Designing a nanobody against a DUF4170 domain-containing protein

The surface this nanobody covers on its target, a DUF4170 domain-containing protein from Acetobacteraceae, consists of a helix, the loop after it and the neighbouring strand. It mixes exposed hydrophobic side chains with charged ones. All structures and binding outcomes here are computed predictions, not assay measurements.

Target sequence: MPDNSYPQLHFIWGGVFTDASFSTLEPGTEESYGPYHDAKTADRVWNEKARRNIDIANHRLFVISVPRPGGAKAG

Starting nanobody: QVQLQESGGGLVQAGGSLRLSCAASGSLSSNYYMGWYRQAPGKQREFVAISLVDGTYYAGSVKGRFTISRDNAKNTVYLQMNSLEPEDTAVYYCNVQDRTGDYWGQGTQVTVSA

Predicted complex (target, then binder):
């Protein structure tokens, strides 16, 4: 069967959102990390960065994974 | 995706106790946080307590009175609230955070009367 996975780039993105819908960031609070080529590294970075801000109710970080351009299909 | 169900809120007199529960269902990653935030009328939602995989953390205003515990087999978090004060009156929200999502319960009202 064909393998549907492609190589991925992973980023962590977020900041302090204006409310609990998490639609809009407060200006000046956006942060990002990456790219990472491997999901486990992205997960570790997410845990390190997100845990530092648990006391801020509307602070959130998310891992965003996208297929990378110009890559061969993952194995 | 993830659904949260809180229970345990209610009306209690100052000095009393309540125990909140929150059960998560759905798809969760292996590294997720479960916790409690609260919102009193006219105020912003504030942190109460959170359980990470390797520790628990509390807001200063509840430390020593509230205890968070977690049953990972049931994806359930509990908040034992002792020595309740009128200023603890709020809607208490369960929250789950993982690397791709943030999920909130509907909230449960806690009212502490003098």
């Amino acid at each position: 069967m064909p393998d549907n996975s492609y190589p991925q780039l992973h980023f962590i993105w977020g900041g302090v959102f204006t409310d609990a819908s998490f639609s809009t960031l407060e200006p000046g609070t956006e942060e990002s990390y990456g790219p990472y080529h491997d999901a486990k590294t992205a997960d570790r970075v997410w845990n390190e960065k997100a845990r530092r801000n648990i006391d801020i109710a509307n602070h959130r970080l998310f891992v965003i994974s996208v297929p990378r351009p110009g890559g061969a299909k993952a194995g | 995706q993830v659904q949260l169900q809180e229970s345990g809120g209610g009306l209690v007199q100052a000095g009393g106790s309540l125990r909140l529960s929150c059960a998560a269902s759905g798809s969760l990653s292996s590294n997720y946080y479960m916790g409690w935030y609260r919102q009193a009328p006219g105020k912003q939602r504030e942190f109460v307590a959170i359980s990470l995989v390797d520790g628990t953390y509390y807001a200063g205003s509840v430390k020593g009175r509230f205890t968070i515990s977690r049953d990972n087999a049931k994806n359930t978090v509990y908040l034992q609230m002792n020595s309740l004060e009128p200023e603890d009156t709020a809607v208490y929200y369960c929250n789950v955070q993982d690397r791709t999502g943030d999920y909130w319960g509907q909230g449960t009202q806690v009212t502490v009367s003098a």

Numbering is sequential along each chain, with no antibody scheme. At the start, the binder's CDR1 loop lies on the target helix, CDR2 covers target Arg51 and Ile54, and CDR3 reaches target Asp43, Arg60 and Val63. Each variant is made from, and compared with, the parent sequence, meaning the best design so far.

1. This variant changes leucine 52 to isoleucine in CDR2, where the leucine rests against target Arg51. If the change is made, the binder is predicted to bind about equally well. Isoleucine keeps that contact, and binder Trp104 picks up target Ala20. The two isomers apparently do the same job in this setting, and the parent sequence stays.

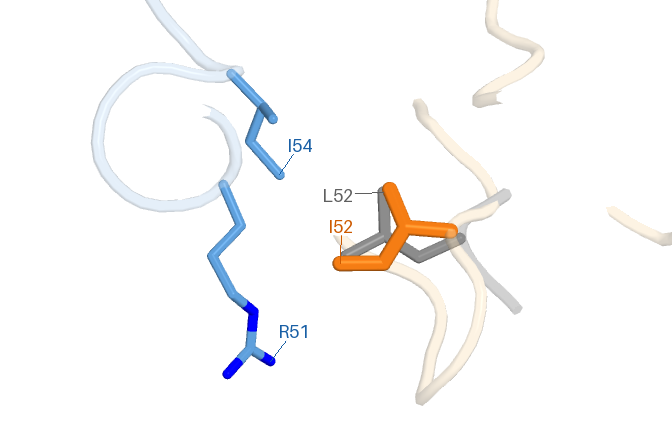
Leucine 52 to isoleucine beside target Arg51 and Ile54, with the old side chain gray, the new one orange and target residues blue. Throughout, dashed lines are the polar contacts of just the one model drawn; the text follows the consensus of the predictions, so the two can differ.

2. Two changes are made in CDR3: arginine 99 to leucine and aspartate 102 to asparagine. Arg99 forms a salt bridge with target Asp43 and contacts target Trp46 and Val63, while Asp102 pairs with target Arg60 and touches target Phe22. The predicted outcome is a large decline. No reliable bound arrangement emerges, plausibly because two charge pairs disappear together.

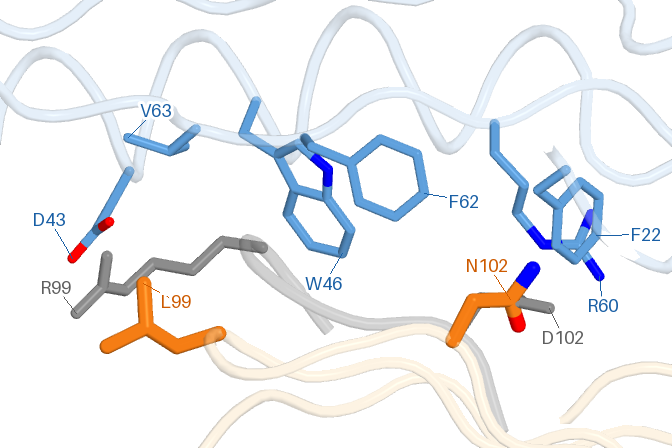
Arginine 99 to leucine and aspartate 102 to asparagine, overlaid on the parent pose near target Asp43 and Arg60.

3. This variant changes serine 30 to arginine, at a CDR1 position with no lasting target contact. Predicted affinity roughly matches the parent sequence, which is retained. The arginine finds no partner either, which probably explains the indifference, although binder Trp104 again meets target Ala20.

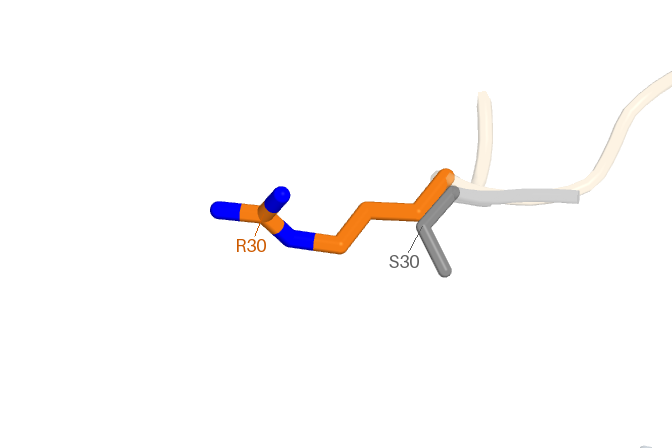
Serine 30 to arginine, with no target residue close enough to draw.

4. Here the changes are glutamine 97 to lysine and arginine 99 to asparagine. Gln97 lies against target Arg60, and Arg99 pairs with target Asp43. For this binder, the combination is predicted to hinder binding severely, and no dependable pose results. Lysine may repel target Arg60, and asparagine may be too short to reach target Asp43, but the effects cannot be separated.

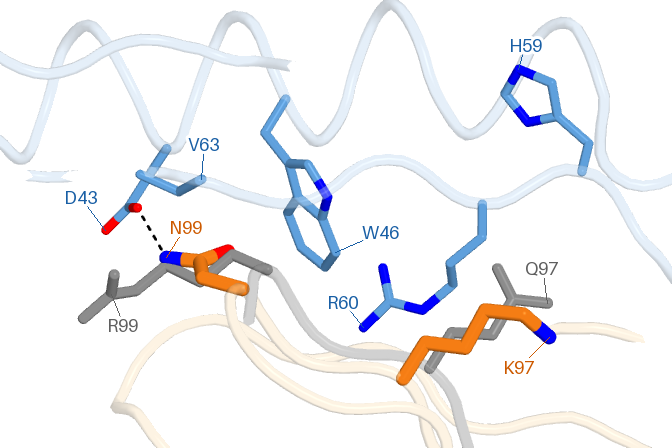
Glutamine 97 to lysine and arginine 99 to asparagine near target Asp43, Trp46 and Arg60.

5. This variant combines valine 53 to glycine with arginine 99 to phenylalanine. Val53 has no steady partner, whereas Arg99 holds target Asp43 and the backbone of target Val63. In predicted binding, the pair makes the binder superior to the parent sequence, and both changes carry forward. Phe99 lies against target Ala39, Ala42, Asp43 and Val63, while Gly53 makes no steady contact. The pose shifts, with binder Tyr33 leaving target Asn47 and Arg51 for target Arg60. Aromatic packing may replace the salt bridge, or glycine may let CDR2 settle differently.

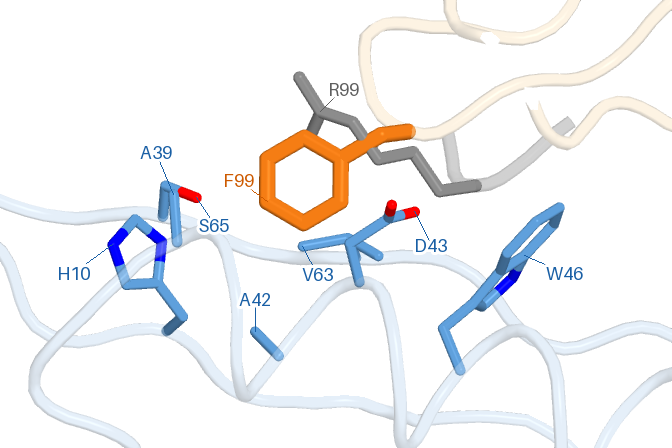
Arginine 99 to phenylalanine near target Ala39, Ala42, Asp43 and Val63.

6. The changes are aspartate 54 to asparagine and phenylalanine 99 to leucine. Asp54 forms a salt bridge with target Arg51, and Phe99 covers the patch just described. With both included, the binder is expected to underperform the parent sequence. Asn54 only grazes target Arg51, and Leu99 keeps target Asp43 and Val63 but misses the alanines. Either the lost charge or the smaller side chain could be responsible.

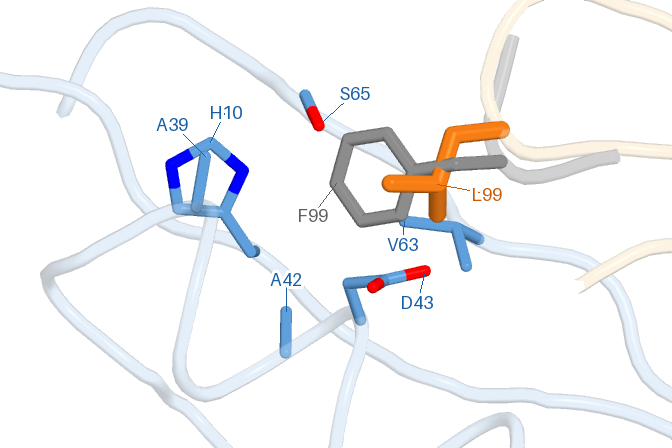
Phenylalanine 99 to leucine near target Ala39, Ala42, Asp43 and Val63.

7. This variant changes tyrosine 57 to lysine. The tyrosine lies on target Ile54 and Asp55 and hydrogen bonds to the latter's backbone. If the change is made, the binder is predicted to bind far worse, with no trustworthy pose. A flexible, charged side chain seems a poor fit for this loop, despite the nearby target aspartate.

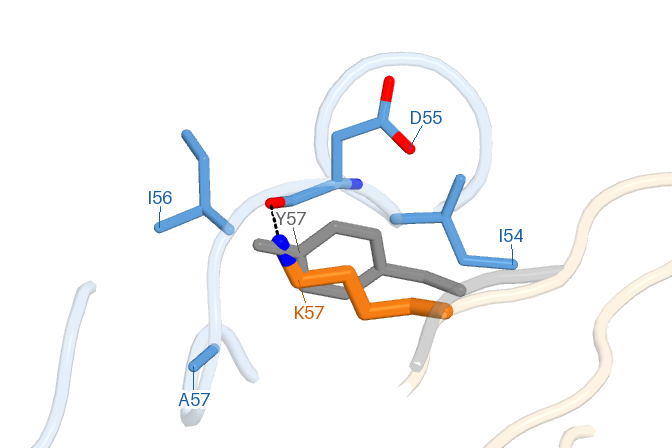
Tyrosine 57 to lysine beside target Ile54 and Asp55.

8. Two changes are made in CDR2: serine 51 to leucine and glycine 55 to aspartate. Both old residues brush target Ile54, and the glycine also skims target Arg51. The computed outcome is a decline. Leu51 remains marginal, while binder Asp55 touches target Ile54 and forms a salt bridge with target Arg51. Binder Asp54 loses its own bridge to that arginine, so the new charge appears merely to displace an existing pair.

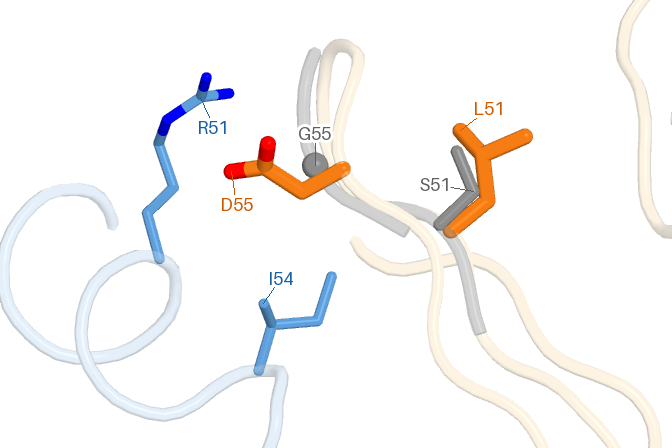
Serine 51 to leucine and glycine 55 to aspartate near target Arg51 and Ile54.

9. This variant pairs leucine 52 to isoleucine with glutamine 97 to leucine. Leu52 touches target Ala50 and Arg51. Gln97 contacts target Trp46 and Phe62 and hydrogen bonds to target Arg60 and the Leu61 backbone. Predicted affinity increases, and both changes are kept. Ile52 additionally reaches target Ile54, Leu97 sits against target Trp46, Arg60 and Phe62, and binder Tyr33 takes over the backbone bond. Hydrophobic packing probably improves without leaving that backbone unpaired. Ile52 alone is neutral in variant 1, but the pose has since moved, so either change may contribute.

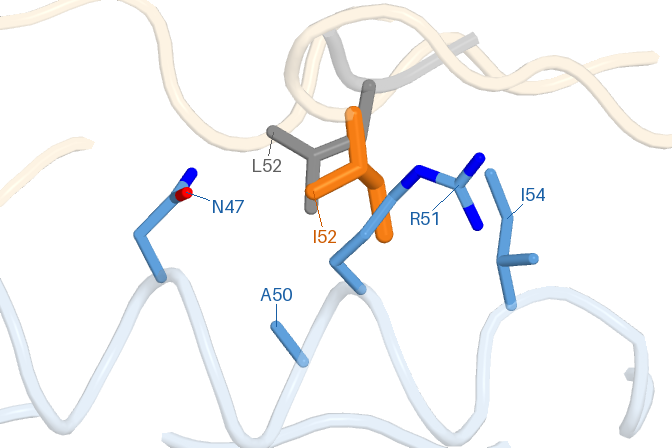
Leucine 52 to isoleucine beside target Ala50, Arg51 and Ile54.

10. The changes are glycine 55 to leucine, tyrosine 57 to asparagine, phenylalanine 99 to arginine and glycine 101 to asparagine. Gly55 skims target Arg51 and Ile54, Tyr57 holds target Ile54 and Asp55, Phe99 covers the patch around target Asp43, and Gly101 has no steady partner. The set is predicted to help binding and becomes the parent sequence. Leu55 presses on target Arg51 and Ile54, and Asn57 hydrogen bonds to the latter's backbone. Arg99 regains its bridge to target Asp43 and bonds to target Ser65, while Asn101 stays free. Fuller coverage of target Ile54 and the restored charge pair are both plausible causes.

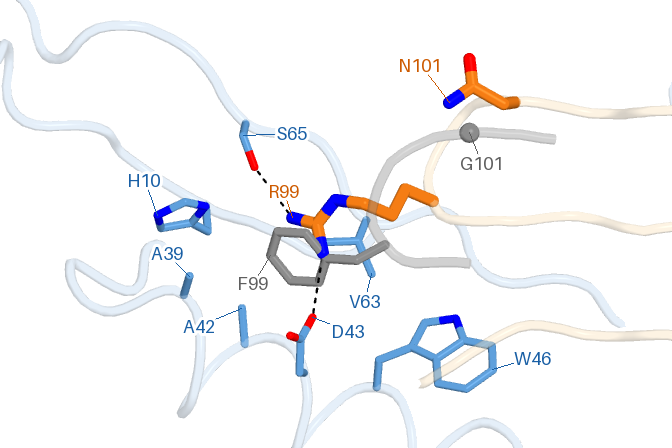
Phenylalanine 99 to arginine and glycine 101 to asparagine, with target Asp43, Val63 and Ser65.

11. This variant combines leucine 97 to alanine with threonine 100 to aspartate. Leu97 rests on target Arg60 and Phe62, and Thr100 on target Ile64. In modelled binding, the binder is far inferior to the parent sequence. Ala97 hardly reaches target Arg60, and Asp100 only brushes target Val63. Lost packing along the strand is the likely cost.

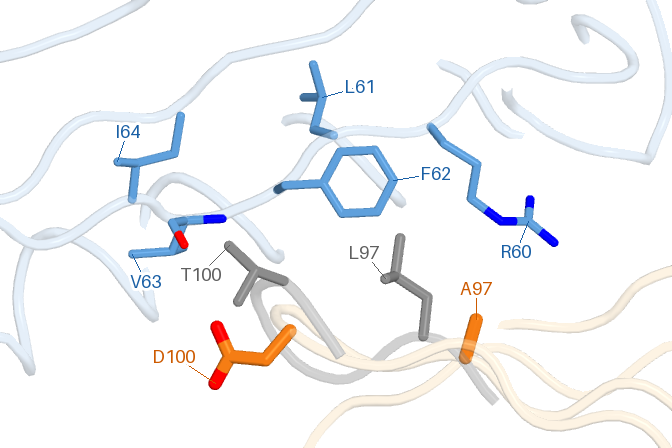
Leucine 97 to alanine and threonine 100 to aspartate along target Arg60 to Ile64.

12. The changes are tyrosine 33 to valine and leucine 55 to phenylalanine. Tyr33 contacts target Trp46, Ala50 and Arg60 and bonds to the target Leu61 backbone, while Leu55 covers target Arg51 and Ile54. With both included, the binder is expected to fall far below the parent sequence. Val33 keeps only target Trp46, and Phe55 only target Arg51, which loses its bridge to binder Asp54. Valine lacks tyrosine's reach and hydroxyl, and phenylalanine may also unsettle CDR2.

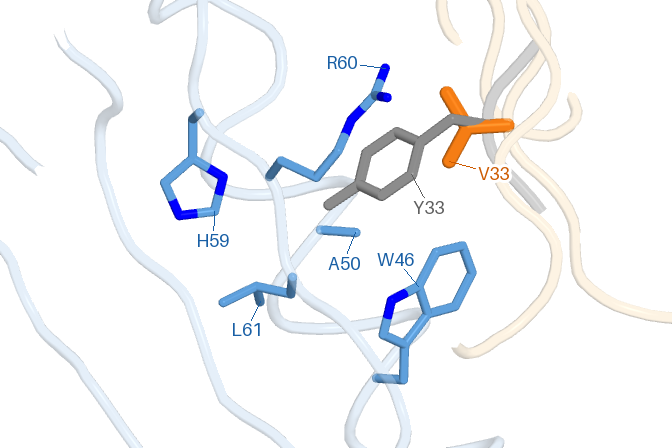
Tyrosine 33 to valine near target Trp46, Ala50, Arg60 and Leu61.

13. This variant changes serine 29 to phenylalanine and isoleucine 52 to leucine. Ser29 has no lasting contact, whereas Ile52 touches target Trp46, Ala50, Arg51 and Ile54. If both changes are made, the binder is predicted to bind far worse. Phe29 finds no partner, Leu52 misses target Ile54, and binder Asn31, Tyr37 and Arg45 lose contacts too. Isoleucine's branching may suit this pose better, though phenylalanine could instead be disturbing CDR1.

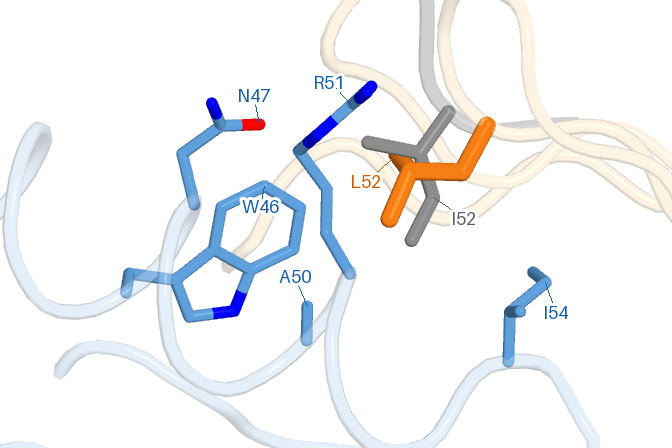
Isoleucine 52 to leucine beside target Trp46, Ala50, Arg51 and Ile54.

14. Two changes are made: tyrosine 33 to tryptophan and leucine 97 to glutamine. Tyr33 links the target helix to the target Leu61 backbone, and Leu97 covers target Arg60 and Phe62. The predicted outcome is a large decline. Trp33 stays on the helix and bonds to target Asn47, while Gln97 bonds to target Arg60 but misses target Phe62. Neither pairs with the Leu61 backbone, which likely loosens the hold on the strand.

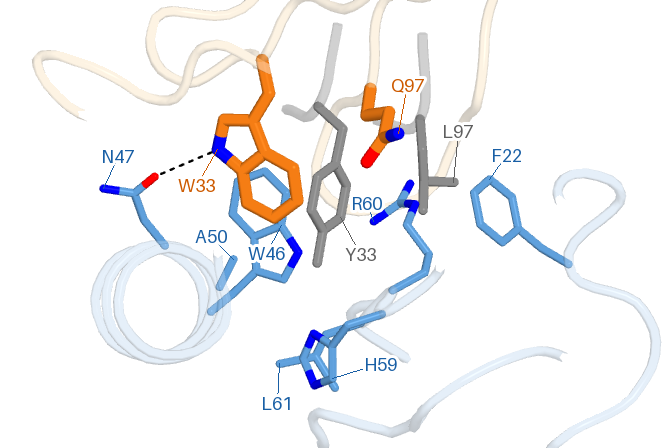
Tyrosine 33 to tryptophan and leucine 97 to glutamine near target Trp46, Asn47, Arg60 and Leu61.

15. This variant carries tyrosine 33 to tryptophan, glycine 53 to serine, leucine 97 to lysine and threonine 100 to serine. Tyr33 and Leu97 both meet target Arg60, Gly53 grazes target Arg51, and Thr100 touches target Ile64. Predicted affinity decreases. Trp33 again bonds to target Asn47, Lys97 lies against target Phe22 and Arg60, and Ser53 remains marginal. Ser100 bonds to the target Val63 backbone, and binder Asp98 and Arg99 add backbone bonds to the strand, perhaps partly offsetting the loss of target Leu61 and Phe62.

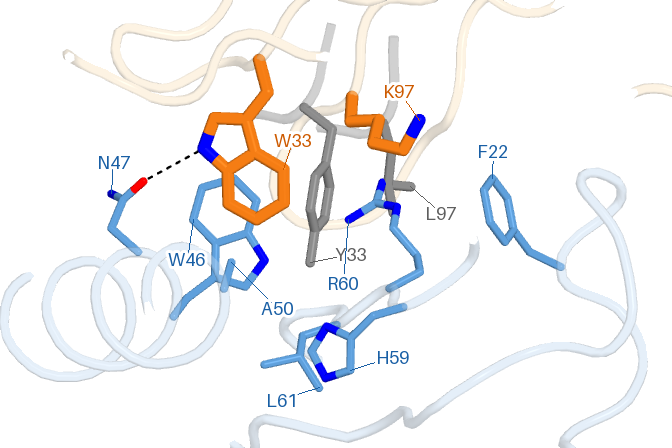
Tyrosine 33 to tryptophan and leucine 97 to lysine near target Phe22, Asn47 and Arg60.

16. The change is tyrosine 58 to valine, at a CDR2 position with no steady target contact. For this binder it is predicted to help binding, and it is kept. Valine has no steady contact either, so the contacts do not explain the gain.

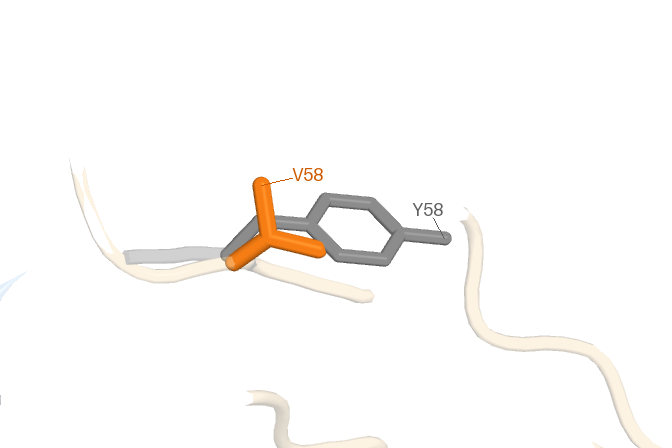
Tyrosine 58 to valine, with no target residue near enough to show.

17. This variant combines asparagine 57 to isoleucine with arginine 99 to glutamate. Asn57 bonds to the target Ile54 backbone, and Arg99 engages target Asp43, Val63 and Ser65. In predicted binding, the binder is far inferior to the parent sequence, and it cannot be placed with confidence. Glutamate probably repels target Asp43, and an isoleucine side chain cannot hydrogen bond.

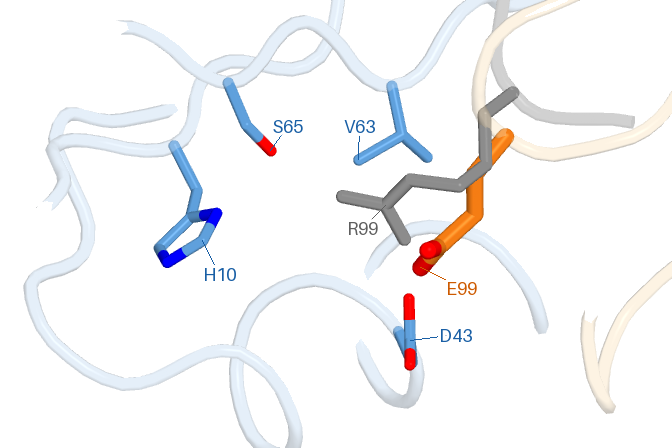
Arginine 99 to glutamate, overlaid on the parent pose near target Asp43, Val63 and Ser65.

18. The changes are tyrosine 33 to tryptophan, serine 51 to asparagine, leucine 97 to tyrosine and arginine 99 to histidine. Tyr33 bonds to target Leu61, Ser51 has no steady partner, Leu97 covers target Arg60 and Phe62, and Arg99 pairs with target Asp43. With all included, the binder is expected to track the parent sequence closely, and the set is not adopted. Trp33 lies on target Ala50, Arg51 and Ile54, Asn51 stays free, and His99 hydrogen bonds to target Asp43 and Val63. Tyr97 covers target Trp46, Arg60 and Phe62 and supplies the bond to the Leu61 backbone, which may be why tryptophan is tolerated here.

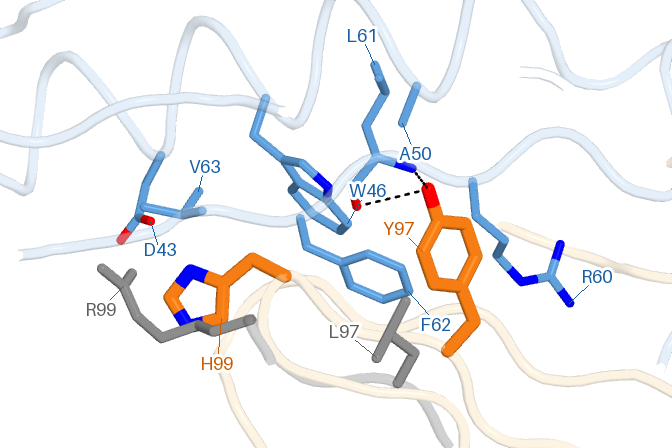
Leucine 97 to tyrosine and arginine 99 to histidine near target Asp43, Trp46, Leu61 and Phe62.

The best design overall is variant 16, which has a confidently modelled interface and is predicted to bind far better than the start. Its new residues are Ile52, Gly53, Leu55, Asn57, Val58, Leu97 and Asn101.

Final nanobody: QVQLQESGGGLVQAGGSLRLSCAASGSLSSNYYMGWYRQAPGKQREFVAISIGDLTNVAGSVKGRFTISRDNAKNTVYLQMNSLEPEDTAVYYCNVLDRTNDYWGQGTQVTVSA

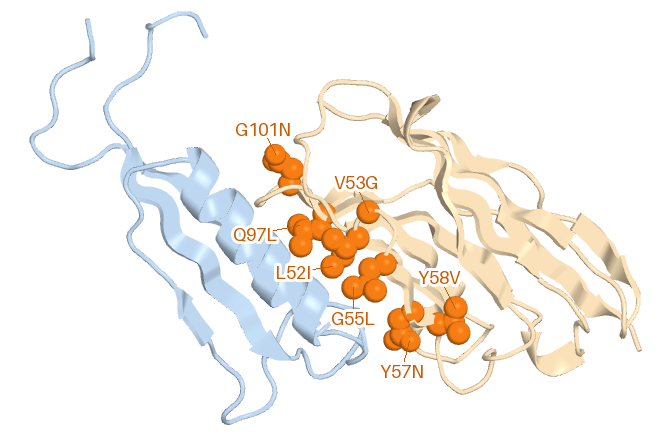
The whole final complex, with the target pale blue, the binder pale orange and side chains that differ from the start as orange spheres.

The predictions favor a binder that holds the target's helix and strand together. Binder Tyr33 spans both, and a sizeable uncharged residue at 97, leucine or in one combination tyrosine, covers target Arg60 and Phe62. In the shifted pose, a hydrogen bond from one of these positions to the target Leu61 backbone appears valuable. Binder Asn95 and Asp102 supply polar partners for target Arg60.

In CDR2, the predictions favor aliphatic residues, Ile52 and Leu55, over target Arg51 and Ile54, with asparagine or tyrosine at 57 to bond to the target loop's backbone. Binder position 99 suits a long or aromatic side chain that reaches target Asp43 and Val63: arginine in the best design, phenylalanine or histidine in other settings.

The clearest thing to avoid is lysine at binder position 57. The predictions also disfavor small residues at 33 or 97, lysine at 97, and leucine, asparagine or glutamate at 99, though each of these comes with other changes that may share the blame.